The target is a carboxypeptidase-like regulatory domain-containing protein from Bacteroides.

Target sequence: MPQPWRQDRQWQAVAGKVTDRQGNPVEFANIVLFSLPDSAFVTGAVSGADGNFRLSVQEHKGLLKVSSVGYATLYRECKAGDTLDLILEADTRLLDEVVVKAICPRRA

Starting minibinder sequence: PSLKEIIMMIYLRMRRTGNAEEAVRDLDKIVEDKEVREIIEKAKGSSGARKLFYANLIFNMLLNQ

Predicted starting complex, target first:
Amino acid sequence: MPQPWRQDRQWQAVAGKVTDRQGNPVEFANIVLFSLPDSAFVTGAVSGADGNFRLSVQEHKGLLKVSSVGYATLYRECKAGDTLDLILEADTRLLDEVVVKAICPRRA
Amino acid sequence: PSLKEIIMMIYLRMRRTGNAEEAVRDLDKIVEDKEVREIIEKAKGSSGARKLFYANLIFNMLLNQ
Repeated sequence: MPQPWRQDRQWQAVAGKVTDRQGNPVEFANIVLFSLPDSAFVTGAVSGADGNFRLSVQEHKGLLKVSSVGYATLYRECKAGDTLDLILEADTRLLDEVVVKAICPRRA
Repeated sequence: PSLKEIIMMIYLRMRRTGNAEEAVRDLDKIVEDKEVREIIEKAKGSSGARKLFYANLIFNMLLNQ
């Protein structure tokens, strides 16, 4: 329990970088934090062009669900204060047909 | 074009322009899935980075099936 004169729980961070297997940053990944053990949504962020993300959290423990279009979803347990390197595996099965049509609409 | 192709085009436009508000308006018109609609309502009530987060989440749900 915090001391009686303390008003709020301290905010901490879960931060890190999202990359592919080659170390290239993955922009536009969703990093969603769920509390444990109840698996309730807490907060989330989108990775930037450099792959970086940061979450402001009050939770001691959590579960990250990391997703991006064209990648298999990654689940990772985390604690407040963690700095994480998150590596996404490509899932080209989902993208090949749709992305090709969207990039090259003139091809029949 | 298929619904998934339309959704992909909206997504790629959002990535190119940074305009999450436009993307959410477009999704609001076309998406019927109950689970996704709940997130659309959160996105509509959000601004800035939070709207981008919810919009991007919707696209991940719809395109990463």

All structures are computed, and every effect on binding is inferred from how the modelled interface scores, with nothing measured.

The first candidate has arginine in place of Lys4, in the binder's first helix, and is a poorer predicted binder than the starting design. The lysine grazes the target's Val98, whereas the arginine grazes Leu94. Both side chains are positively charged, and this exchange of marginal contacts does not explain the decline. The starting sequence remains the working design.

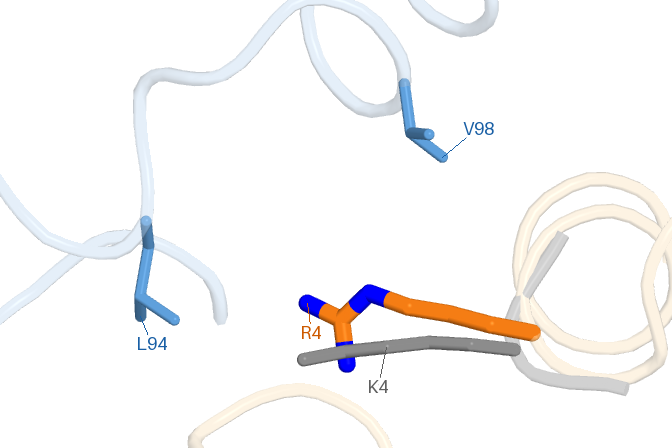
Arginine in place of Lys4 near target Leu94 and Val98, with the old side chain gray, the new one orange and target residues blue. These views use one predicted model apiece and draw its polar contacts as dashes; some don't hold up in repeat predictions, and the text doesn't count them.

With glutamate in place of Leu52, in the binder's fourth helix, the predicted effect is strongly negative. Leucine lightly touches the target's Phe28 and Val46, and glutamate keeps only the light contact with Val46. A carboxylate is costly to shield from water, so a charge beside these nonpolar residues may matter more than the small loss of contact. Leu52 stays.

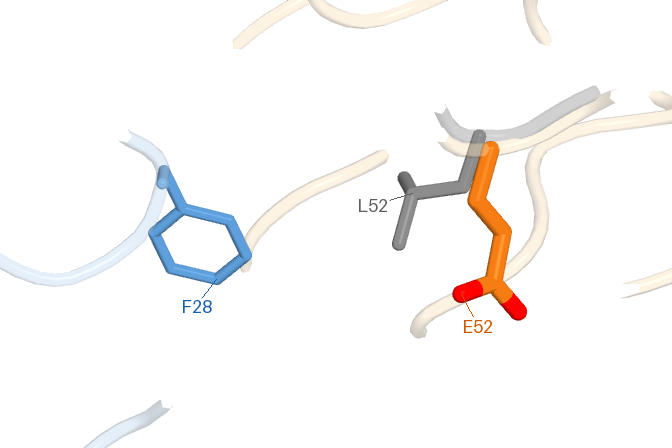
Glutamate in place of Leu52, shown with target Phe28.

Phenylalanine in place of Tyr54, also in the fourth helix, outperforms the working design in silico. Neither ring holds a consistent contact with the target, so the contacts leave the gain unexplained. The edit removes only a hydroxyl, which may let the ring settle more easily into its surroundings. Phe54 is carried forward.

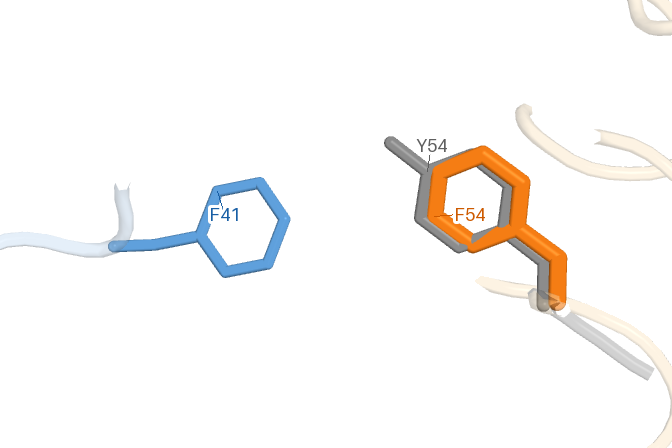
Phenylalanine in place of Tyr54, shown with target Phe41.

The next candidate, with tryptophan in place of Phe53, is far inferior by the score. The phenylalanine lies against the target's Val32, Phe41, Gly44, Ala45 and Val46, on a largely nonpolar strand surface, while its backbone hydrogen-bonds to Asn30. Tryptophan covers the same patch and bonds to the backbone of Ile31, but the bond to Asn30 disappears. Binder Leu57 and Asn60 also lose their hold on Asn30, although Asn60 gains a bond to the backbone of target Ser68. The larger ring plausibly displaces the helix from Asn30, and the edit is dropped.

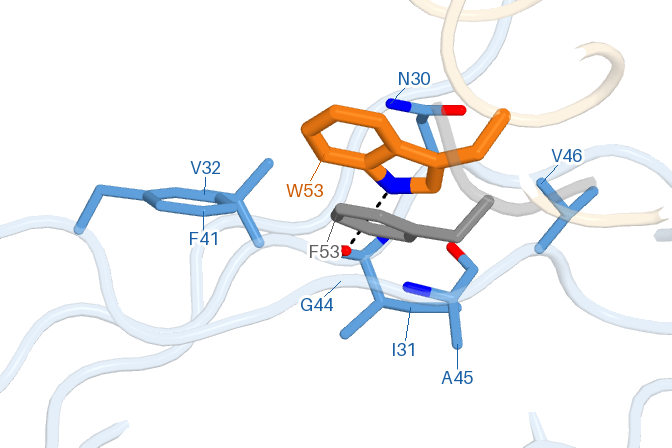
Tryptophan in place of Phe53, among target Asn30, Ile31, Val32, Phe41, Gly44, Ala45 and Val46.

Methionine in place of Arg50, together with alanine in place of Ile58, gives a better predicted binder. Neither original fourth-helix residue engages the target reliably. Met50 now brushes the target's Thr43 and Gly44, while Ala58 remains out of contact. Elsewhere, binder Phe54 comes to rest against target Phe41, and binder Asn60 gains a hydrogen bond to the backbone of Ser68. The helix may sit more snugly, but neither edit can be credited separately. Both join Phe54 in the working design.

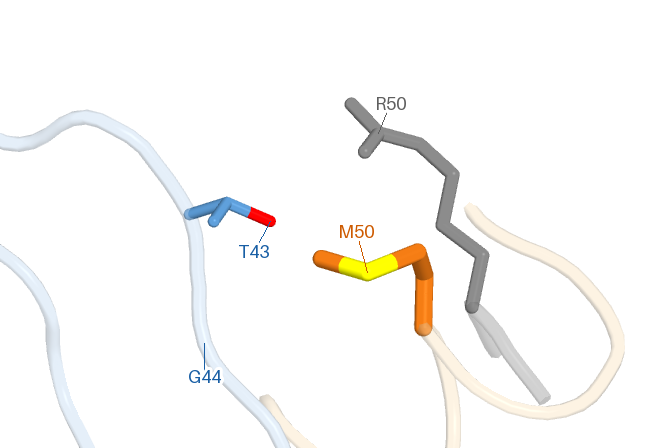
Methionine in place of Arg50, beside target Thr43 and Gly44.

A candidate with isoleucine in place of Glu5 and valine in place of Asn56 underperforms in silico. In the first helix, position 5 trades contact with the target's Val98 for Lys101, and nearby Met8 leaves target Val99 and Ala102. In the fourth helix, valine preserves the packing of Asn56 against target Phe28, Asn30 and Val46, but cannot make its hydrogen bonds to the Phe28 backbone and to Asn30. Binder Asn60 also shifts a bond from the Ser68 backbone to Ser67. The missing polar contacts are a plausible cause, though either edit could contribute, and neither is kept.

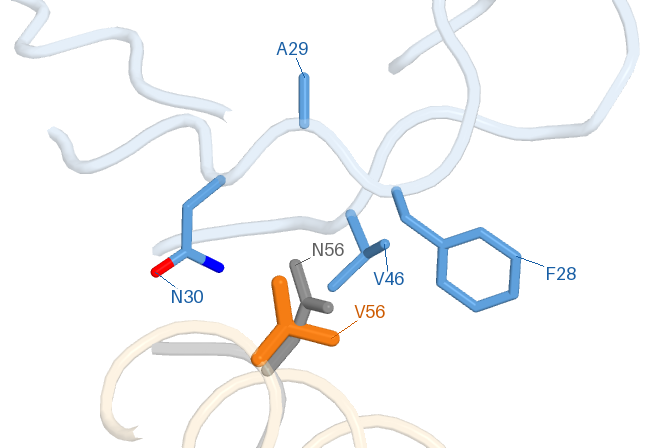
Valine in place of Asn56, with target Phe28, Ala29, Asn30 and Val46.

Aspartate in place of Tyr11, combined with valine in place of Leu63, has a large negative predicted effect. The original residues, from the binder's first and fourth helices, both lean on Val69 in a target loop. Val63 still reaches it, but the short, charged Asp11 has no lasting target contact. Binder Glu5 and Met8 also detach from the target's helical Val98, Val99 and Ala102. Losing the aromatic cover over Val69 may loosen the first helix, although the two edits are not separated. The pair is discarded.

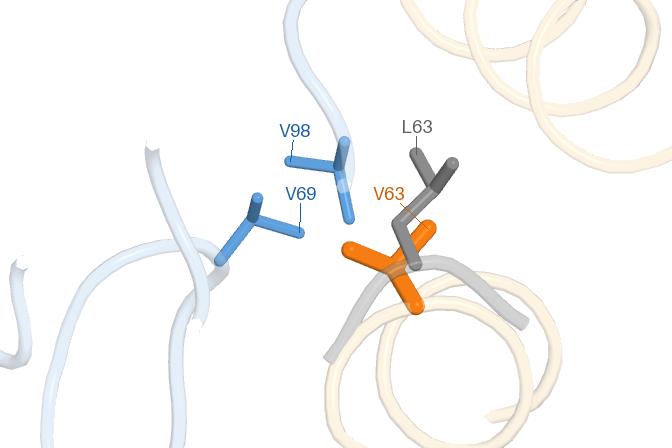
Valine in place of Leu63, shown with target Val69 and Val98.

Valine in place of Met8 and arginine in place of Asn64 together leave the score essentially level. The shorter Val8 retains the target's Val99 but no longer reaches Ala102. Near the binder's C-terminus, Arg64 keeps the asparagine's contact with target Val69 and its hydrogen bond to the Ser68 backbone. It exchanges the Gly70 backbone for that of Tyr71, bonds to Thr73 and lies against Leu95. Gains and losses may cancel, or both may be minor. The working design is unchanged.

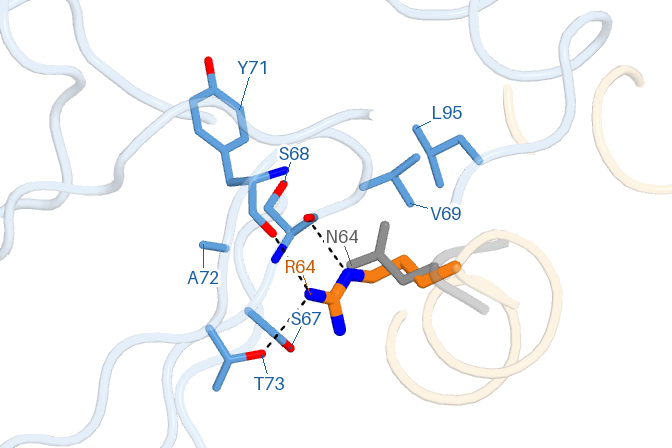
Arginine in place of Asn64, with target residues including Ser68, Val69, Tyr71, Thr73 and Leu95.

Arginine in place of Lys4, now made on the working design containing Met50, Phe54 and Ala58, has a neutral predicted effect. Here the lysine forms a salt bridge with the target's Asp96, and the arginine instead pairs with and rests on Glu97. Binder Glu5 loses target Val98, and Met8 loses Ala102. One ion pair appears to substitute for another, but arginine offers no advantage in either background, and Lys4 is retained.

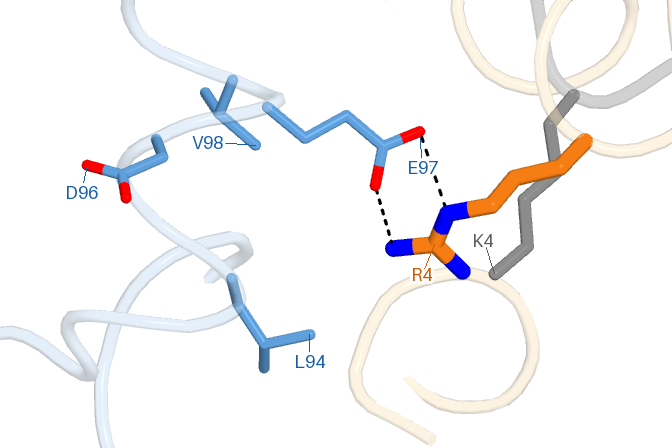
Arginine in place of Lys4, near target Leu94, Asp96, Glu97 and Val98.

The candidate with tryptophan in place of Arg15, in the first helix, is a much poorer predicted binder. Both side chains lie against the target's Phe28, and the only contact lost is between binder Glu5 and target Val98, which hardly accounts for so large a drop. Arginine's flexibility, or its positive charge near the aromatic ring and the neighbouring target Glu27, may suit this spot better than a rigid indole. Arg15 stays.

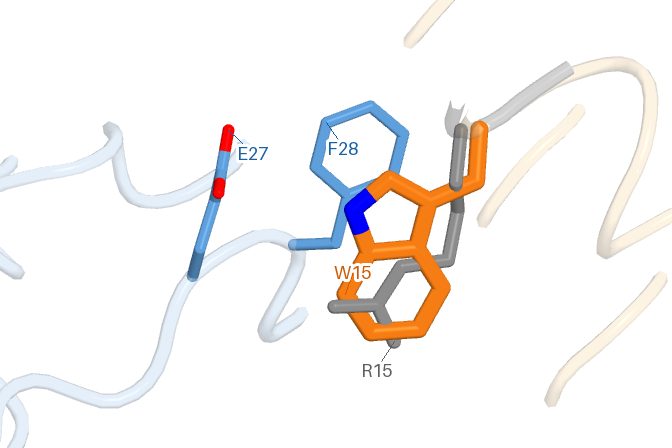
Tryptophan in place of Arg15, beside target Glu27 and Phe28.

Arginine in place of Ser47, in a binder loop, performs on a par with the working design in silico. Neither residue makes a persistent contact with the target, so the added length and charge apparently find no partner. The edit is not adopted.

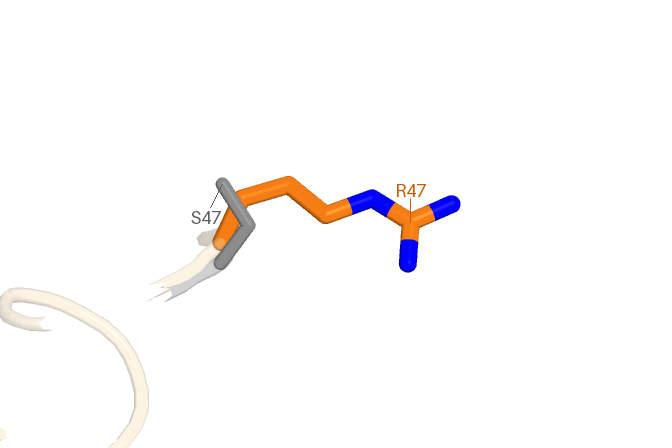
Arginine in place of Ser47, with no target residue close enough to be drawn.

With lysine in place of Glu22, in the binder's second helix, the score is again comparable. The position lies away from the target with either charge. Binder Glu5 loses its contact with target Val98 at no evident cost, suggesting that this contact matters little. Glu22 is kept.

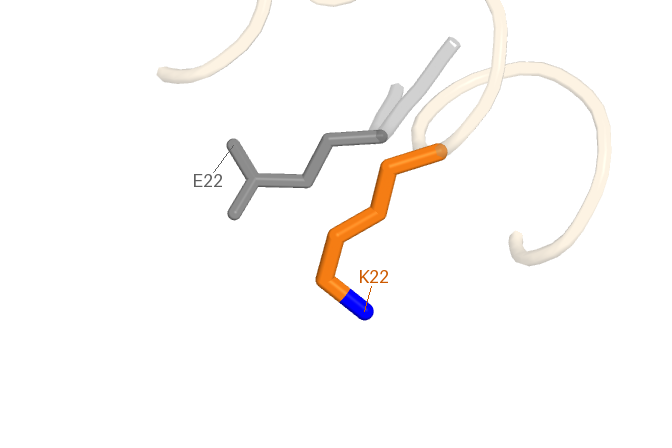
Lysine in place of Glu22, with no target residue near enough to appear.

Phenylalanine in place of Asn56 is inferior by the score. The ring touches the target's Phe28 and Val46, but gives up the hydrogen bond to the Phe28 backbone and all contact with Asn30. Binder Leu57 no longer nestles against Asn30, and binder Asn60 shifts toward target Ser67, losing its bond to the Ser68 backbone. This result and the earlier candidate containing Val56 both suggest that nonpolar contact cannot replace the amide's hydrogen bonds. Asn56 remains.

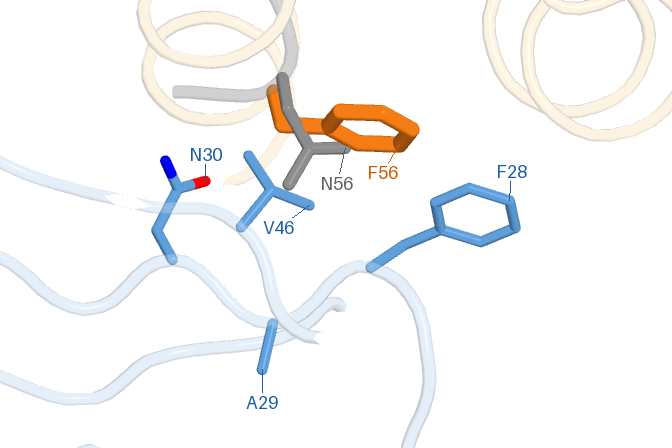
Phenylalanine in place of Asn56, with target Phe28, Ala29, Asn30 and Val46.

For isoleucine in place of Ser2 together with leucine in place of Asn60, the predicted effect is negative. Near the binder's N-terminus, Ile2 loses the serine's faint contact with target Val98. Asn60 links the target's Asn30 to the backbone of Ser68 and Val69 through hydrogen bonds, whereas leucine merely lies against these residues and Ser67. Binder Met14 gains contact with target Phe28 as Asn56 stops packing there, and Glu5 and Met8 lose contacts with the target helix. Covering polar groups without bonding to them is a likely penalty, though the leucine is not tested alone. Neither edit is carried forward.

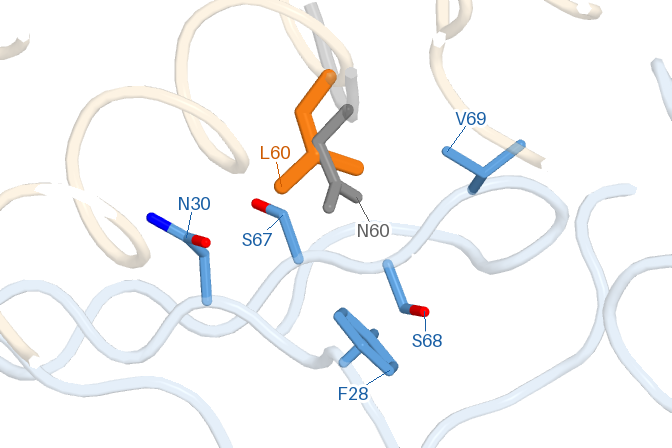
Leucine in place of Asn60, among target Phe28, Asn30, Ser67, Ser68 and Val69.

Threonine in place of Ala20, in the second helix, yields an equivalent predicted binder. Neither side chain engages the target, consistent with a small change outside the interface being tolerated. The working design keeps Ala20.

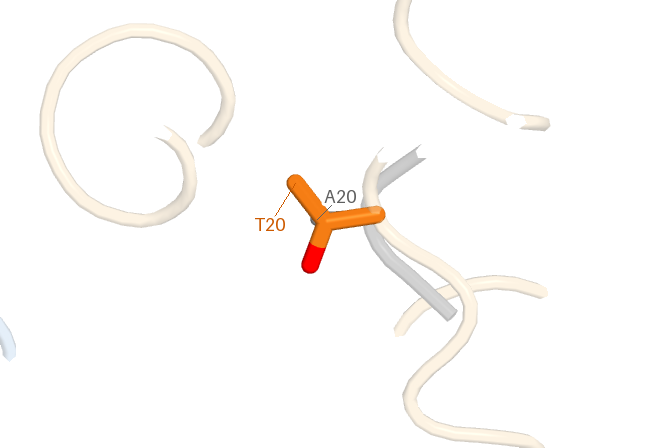
Threonine in place of Ala20, with no target residue within drawing range.

Tyrosine in place of Phe53 underperforms by a wide margin in silico. It keeps the backbone hydrogen bond to the target's Asn30 and still covers Val32, Gly44, Ala45 and Val46, but its packing against Asn30 and Phe41 is gone. Binder Phe54 also loses Phe41, while Met14 gains target Phe28. Tyrosine and tryptophan each add size and a polar group, so both results point to a close-fitting nonpolar site. Phe53 is retained.

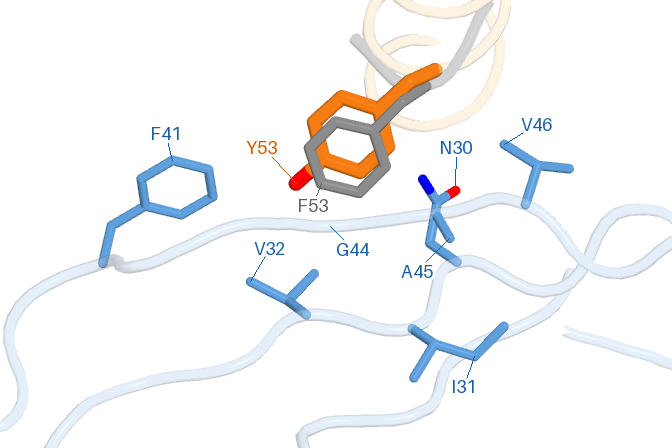
Tyrosine in place of Phe53, among target Asn30, Ile31, Val32, Phe41, Gly44, Ala45 and Val46.

The best design overall has methionine in place of Arg50, phenylalanine in place of Tyr54 and alanine in place of Ile58. It is a better predicted binder than the starting design, and its interface is modelled with confidence.

Final sequence: PSLKEIIMMIYLRMRRTGNAEEAVRDLDKIVEDKEVREIIEKAKGSSGAMKLFFANLAFNMLLNQ

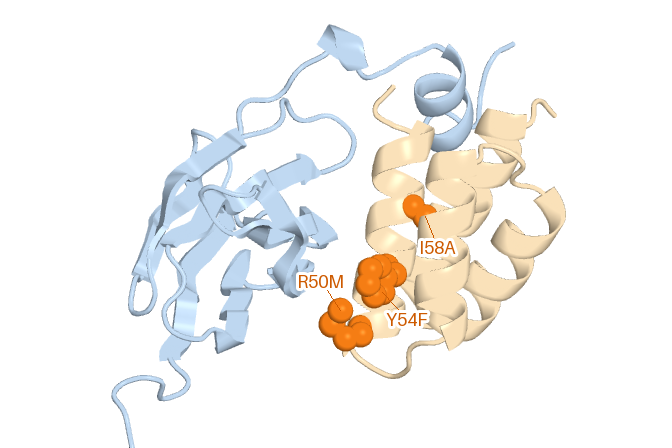
The final complex, with the target pale blue, the binder pale orange and the side chains that differ from the start as orange spheres.

Against this target, the predictions favor a binder whose fourth helix combines closely fitted nonpolar residues with hydrogen-bonding amides. Position 53 calls for phenylalanine on the patch around target Val32, Phe41 and Val46, flanked by leucine at 52 and phenylalanine at 54. Methionine at 50 and alanine at 58 are favored as a pair. Asparagine is preferred at 56, for bonding to the target's Phe28 backbone and Asn30, and probably at 60, for linking Asn30 to the Ser68–Val69 loop. Binder Leu57 also holds Asn30, and Asn64 bonds to the loop's backbone.

From the first helix, the predictions favor arginine at 15 against target Phe28. They also favor keeping Tyr11 and Leu63 around target Val69, although these are tested only together. The changes to avoid are a larger or more polar ring at 53, a negative charge at 52, tryptophan at 15, and nonpolar replacements for Asn56 or, less certainly, Asn60. Binder positions 20, 22 and 47 accept the substitutions tried, with no predicted gain.